# Mutating a minibinder against a HicB-family protein

The target is a predicted nuclease of the RNase H fold, HicB family, from Dysgonomonas, possibly just one domain of it.

Target sequence: MKLIAIIEKGKDGYGIYVTNLIDHGLTGMGKTVEAAKSDMYEALQLLVSIYTDEGNAVPDELDNPEFVFKYDIPSFFEDFDCIKISKIAAKAGINESLVRQYKNKLAFASEEQTNKIKDAVHELGKELLAVEFK

Starting binder: MDKEEEKKIIEEYMEKVDEMLKEIEKLEEEDAQSFFKKQILKIKDILKDSIDDKKKRLLAIFAFNRLFSKFEEFKEEEKKRKQ

This is the structural model for those sequences.
């Protein structure tokens, strides 16, 4: 089953919460997105252990789930810090200073601007997949 | 375990949840307040529906204790930044 996990930047860290679990709460917190993910994975393992320690079947939604992470713009650039903001801004056709404002939560992207950033990210992904090494 | 004892456990944790929600609403950082509020309200809903499901109740209590520990750490870090 695919679990949808939202990643959001707070003032001094990141929070993750899963949106499509009915009978369980699953969250993570950390100073980085990586730390928040690790915290959530630990919580998942503890939830699973509650079932297995009593000899109960693990619910399908908790049994080695695939996570689909949905990022706000700040958390994306933190987690993918190998990507230059200027290059994404150029691909998206958005002023670099404005994208930096989105990253720092000084301005908030519209749905249209968010879609431009998403499309730029996906374009980069296609380019990366086409890379060959001699 | 008899239902009267189960009901007392639920009522105890419902009170803890409500007290924590009051503290969450005092947070100045809106993003943190929203994050903790979403999670504590989810736990509250699970706990409400747990009288006939001991496993569901234990999972809700686990989630509460974990979230509470994270919230206390968050408040301590917030105090340090204001000094």
């Amino acid at each position: 089953m695919k679990l949808i996990a939202i990643i959001e930047k707070g003032k001094d860290g990141y929070g993750i919460y899963v949106t499509n679990l009915i009978d369980h709460g699953l969250t993570g917190m950390g100073k980085t997105v990586e730390a928040a993910k690790s915290d959530m994975y630990e919580a998942l393992q503890l939830l699973v252990s509650i079932y297995t320690d009593e000899g109960n079947a693990v619910p399908d939604e908790l049994d080695n789930p695939e996570f689909v992470f949905k990022y706000d713009i700040p958390s994306f650039f933190e987690d993918f810090d190998c990507i230059k903001i200027s290059k994404i801004a150029a691909k998206a056709g958005i002023n670099e200073s404005l994208v930096r404002q989105y990253k720092n939560k000084l301005a908030f992207a519209s749905e249209e601007q968010t879609n431009k950033i998403k499309d730029a990210v996906h374009e980069l992904g296609k380019e990366l997949l086409a890379v060959e090494f001699k | 375990m008899d239902k009267e004892e189960e009901k007392k456990i639920i009522e105890e944790y419902m009170e803890k949840v409500d007290e924590m929600l009051k503290e969450i609403e005092k947070l100045e950082e809106e993003d943190a307040q929203s994050f903790f509020k979403k999670q504590i309200l989810k736990i509250k809903d699970i706990l409400k529906d747990s009288i006939d499901d001991k496993k569901k109740r234990l999972l809700a209590i686990f989630a509460f204790n974990r979230l509470f520990s994270k919230f206390e750490e968050f408040k301590e870090e917030e105090k340090k930044r204001k000094q």

Nothing here was measured: all structures and effects on binding are computed predictions.

## 1. R66K

R66K was predicted to weaken binding. In the binder's third helix, R66 had formed a salt bridge with target D39, hydrogen-bonded to its backbone and rested against A43. The mutant could not be placed reliably on the target. Lysine keeps the charge, so arginine's reach and broad hydrogen-bonding group probably mattered too. The starting design remained the baseline.

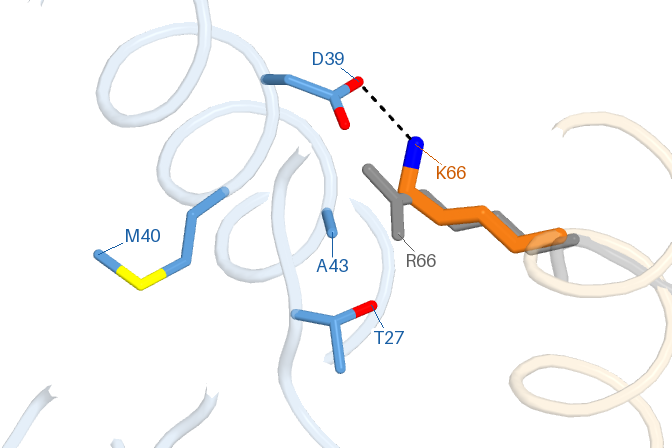
R66K near target T27, D39 and A43, with the old side chain gray, the new one orange and target residues blue. Each close-up shows one of several predicted models, with close polar atoms joined by dashes; the description keeps to bonds found in a majority of the models.

## 2. L59Y

The predicted effect of L59Y was positive, and it became the baseline. Leucine, also in the third helix, had lain against target H24, L47, I50 and Y51. Tyrosine kept H24 and L47 and added a hydrogen bond to the backbone of G25. That polar anchor may have helped, though other contacts shifted too: binder F35 reached target T27, while binder I46 left target D23 and H24.

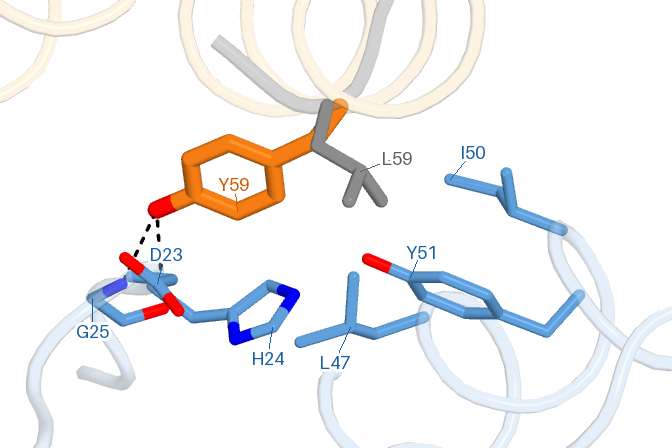
L59Y among target H24, G25, L47, I50 and Y51.

## 3. Q39H

Q39H was predicted to weaken binding sharply and was dropped. Glutamine, in the binder's second helix, had sat against T27 on a target strand. With histidine, no dependable binding pose emerged, perhaps because a rigid ring fits this spot less easily than an amide.

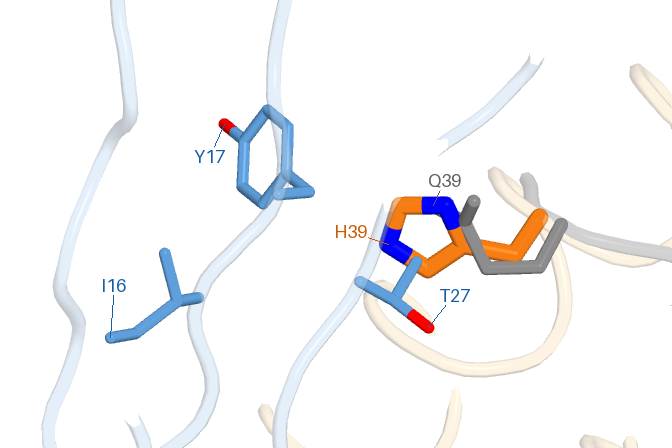
Q39H beside target I16, Y17 and T27.

## 4. F35P + L58M + E77F

For F35P + L58M + E77F, the predicted effect was strongly negative, so the baseline stood. Binder F35 had covered target G15, Y17, T27 and M29, binder L58 had touched target I50, and binder E77 had paired with target K31. The mutant's placement was uncertain. Proline is a natural suspect, since it removes an aromatic ring and can disrupt a helix, but the mutations were not separated.

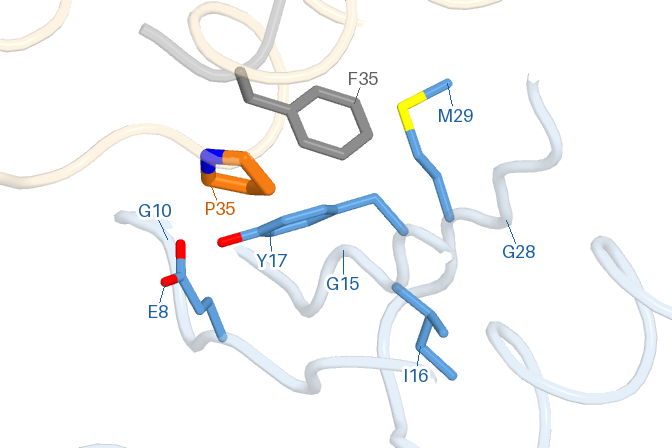
F35P near target G15, Y17 and M29.

## 5. Y59A

Y59A was predicted to strengthen binding greatly and was carried forward. Alanine gave up the hydrogen bond to target G25 and only grazed H24, L47, I50 and Y51. Meanwhile, binder F35 gained target I16, binder Q39 regained target Y17, and binder K42 moved a backbone hydrogen bond from target H24 to I22.

Removing bulk may have let the second helix settle better. Size cannot be the whole explanation, however, because tyrosine had outperformed the smaller leucine.

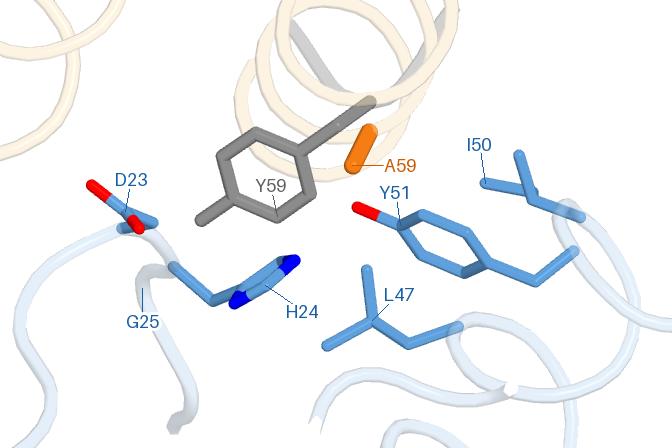
Y59A facing target H24, G25, L47, I50 and Y51.

## 6. E28D + K55L + K56L

E28D + K55L + K56L had a large negative predicted effect and was discarded. Binder E28, in a loop, had no lasting partner. Binder K55 had lain against target Y51 and formed a salt bridge with E54, while binder K56 had formed one with target D23. No convincing complex was found. Stripping positive charge from beside these acidic residues could explain that, without identifying which mutation was responsible.

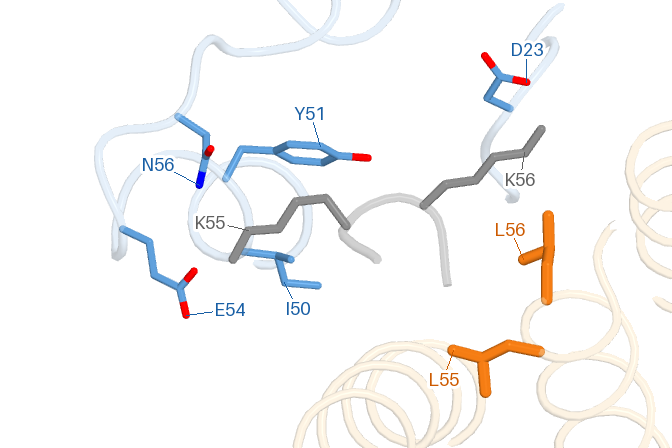
K55L and K56L, overlaid on the earlier design's pose, near target D23, Y51 and E54.

## 7. S34A

S34A was predicted to weaken binding substantially, leaving the baseline in place. Neither serine nor alanine made steady contact with the target from this second-helix position. Elsewhere, binder F35 lost target I16, and binder E77 lost its salt bridge with target K31. The effect was presumably indirect, and the contacts do not explain its size.

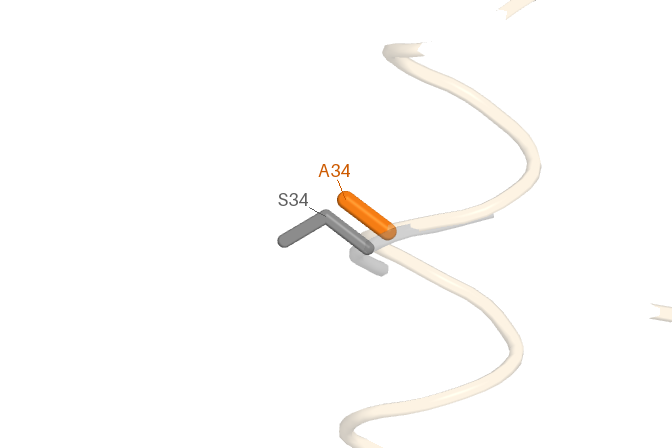
S34A, with no target residue close enough to be drawn.

## 8. Q39N + K42H + K55L

Together, Q39N + K42H + K55L were predicted to strengthen binding, and this mutant became the baseline. Binder N39 kept glutamine's contacts with target Y17 and T27 using a shorter amide. Binder H42 hydrogen-bonded to the target backbone at L21 and H24, where lysine had used L21 and I22. Binder L55 gave up the salt bridge to target E54 and lay against Y51 and N56, while binder A63 came to rest on target G25.

No single mutation can take the credit. Still, K55L was evidently tolerable here, which shifts suspicion in mutant 6 toward K56L or E28D.

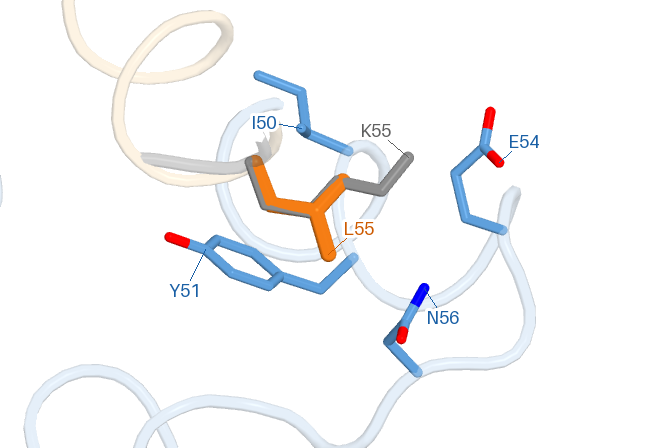
K55L beside target I50, Y51, E54 and N56.

## 9. F35M + H42Y + A63F

The predicted effect of F35M + H42Y + A63F was heavily negative, and none was kept. Binder F35 had spread across the target's strands, binder H42 had bonded to a target loop, and binder A63 had sat against target G25. The mutant had no trustworthy pose. Losing the flat ring at 35 or crowding the target at 42 or 63 could each have contributed.

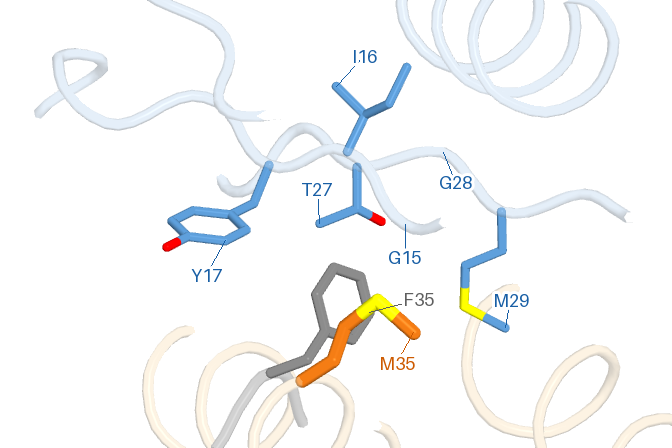
F35M over target G15, I16, Y17, T27 and M29.

## 10. E29D + A59P + E73N

E29D + A59P + E73N left predicted binding about the same and was not adopted. In the binder's loop, D29 preserved the packing and backbone hydrogen bond with target K11. Binder P59 pressed against target I50 and Y51, which alanine had only brushed, and binder position 73 stayed without a steady partner. New salt bridges joined binder K38 and R66 to target E8 and E42, respectively, but losses such as binder L55's contact with target Y51 may have offset them.

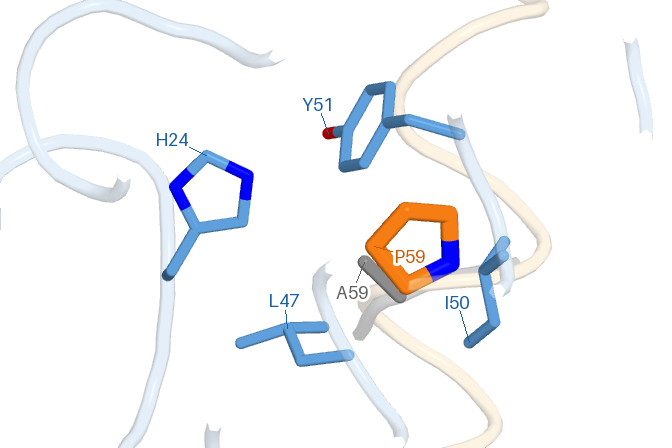
A59P near target H24, L47, I50 and Y51.

## 11. F62V

With F62V, the predicted effect was neutral, so the baseline kept phenylalanine. The ring had met L46, L47 and I50 on a target helix. Valine held L46 and I50 but lost L47, while binder L58 picked up target I50. This greasy patch apparently accepted a smaller hydrophobic side chain.

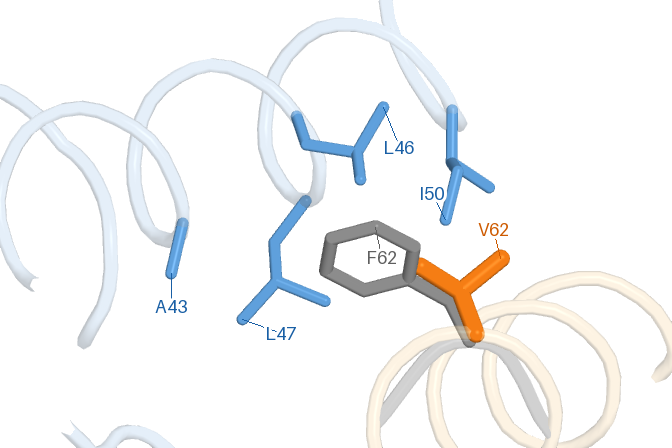
F62V against target L46, L47 and I50.

## 12. K38R

K38R made no appreciable difference to predicted binding and was set aside. Lysine, in the binder's second helix, had both leaned on target Y17 and hydrogen-bonded to it. Arginine kept only the packing, suggesting that a long side chain against the ring was enough.

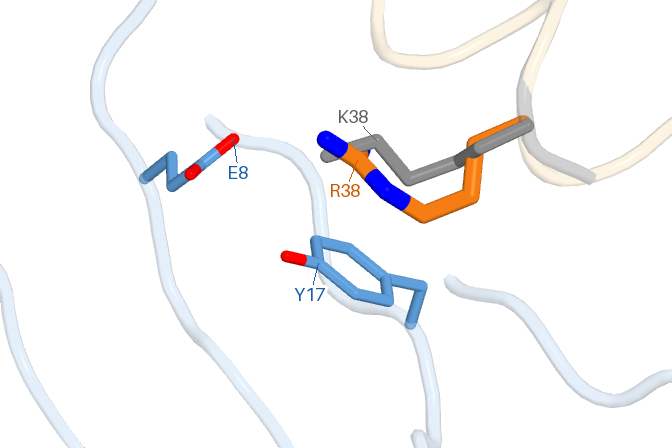
K38R next to target E8 and Y17.

## 13. I46L + L58A + E77A

Predicted binding held roughly steady with I46L + L58A + E77A, and the baseline stayed. Binder L46 lay against target D23 and H24 as isoleucine had, and binder A58, like leucine, merely skimmed target I50. Binder A77 lost the salt bridge to target K31, and binder H42 lost its bond to target L21. Both seemed dispensable in this combination.

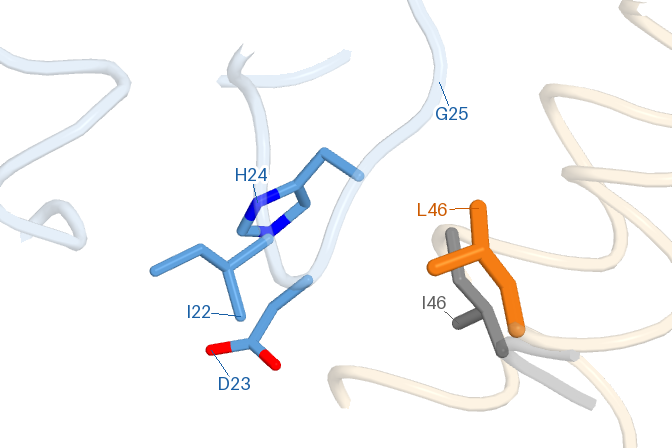
I46L beside target I22, D23, H24 and G25.

## 14. L55F

L55F was predicted neither to strengthen nor to weaken binding noticeably, and was not retained. The ring kept leucine's contacts with target Y51 and N56 and extended to I50 and E54, while binder A63 slipped off target G25. The end of this target helix appeared to have room for a larger hydrophobic group without rewarding it.

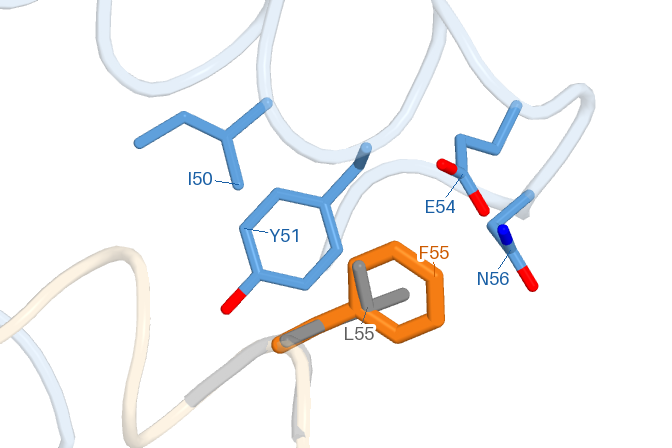
L55F among target I50, Y51, E54 and N56.

## 15. I46Y + L55E + K70F

I46Y + L55E + K70F was predicted to weaken binding severely and was rejected. Binder I46 had rested on target D23 and H24, and binder L55 on target Y51 and N56. Binder K70 had lain along target M29 and formed a salt bridge with D39. The mutant could not be positioned with confidence. Added bulk at 46, a negative charge near target E54 and the loss of lysine's salt bridge are all plausible causes.

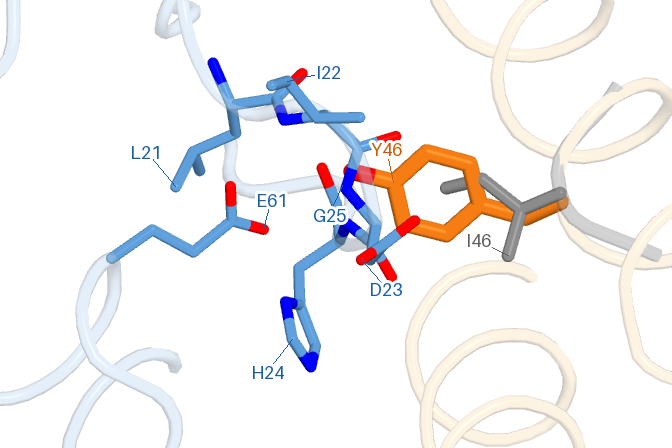
I46Y, overlaid on the earlier design's pose, near target I22, D23 and H24.

## 16. E29D

On its own, E29D had essentially no predicted effect and did not replace the baseline. Aspartate again kept glutamate's packing and backbone hydrogen bond with target K11, so the shorter side chain seemed sufficient. As in mutant 10, binder R66 exchanged a hydrogen bond to target T27's backbone for a salt bridge with E42.

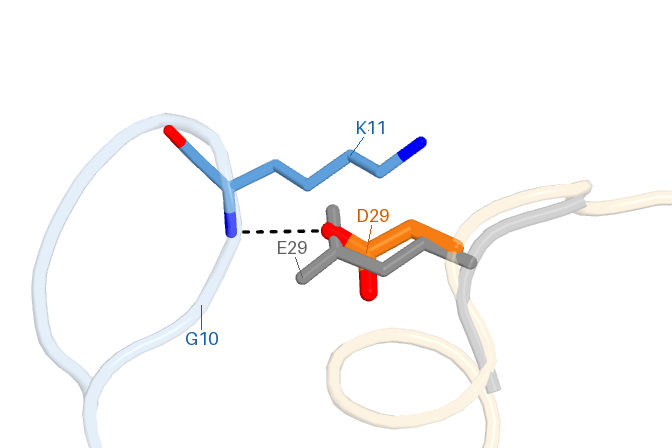
E29D beside target G10 and K11.

## What the predictions favor

The best design was mutant 8, carrying Q39N + K42H + K55L + L59A relative to the start. It had a confidently modelled interface and was predicted to bind far more strongly than the starting binder.

Final binder: MDKEEEKKIIEEYMEKVDEMLKEIEKLEEEDAQSFFKKNILHIKDILKDSIDDKLKRLAAIFAFNRLFSKFEEFKEEEKKRKQ

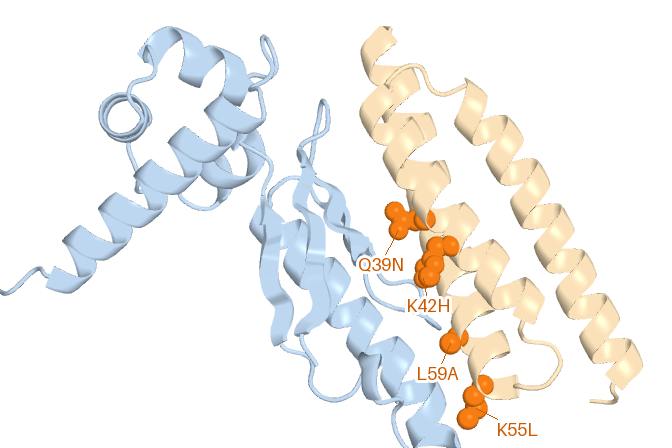
The final complex, with the target pale blue, the binder pale orange and side chains that differ from the start as orange spheres.

Against the target's strands, the predictions favored binder F35 lying over Y17, T27 and M29, although it was only ever replaced alongside other mutations. Beside it, they favored an amide at binder 39 and a long side chain at 38. Along the target's L21–G25 loop, the best design placed a hydrogen-bonding histidine at binder 42, an aliphatic residue at 46 and a small alanine at 63.

Against the target's L46–Y51 helical patch, the predictions favored modest hydrophobic coverage. Alanine at binder 59 gave the clearest single gain, while leucine or phenylalanine served at 55, and phenylalanine or valine at 62. Target D39 and D23 were met by positive charges: binder R66 and K70 for the first, and K56 for the second. Only arginine's importance was shown in isolation.

The predictions argued against lysine at binder 66, histidine at 39 and alanine at 34, despite that position's lack of steady target contact. More tentatively, they discouraged replacing F35, removing the charge at 56 or 70, placing an acid at 55, and adding bulky aromatics at 42, 46 or 63.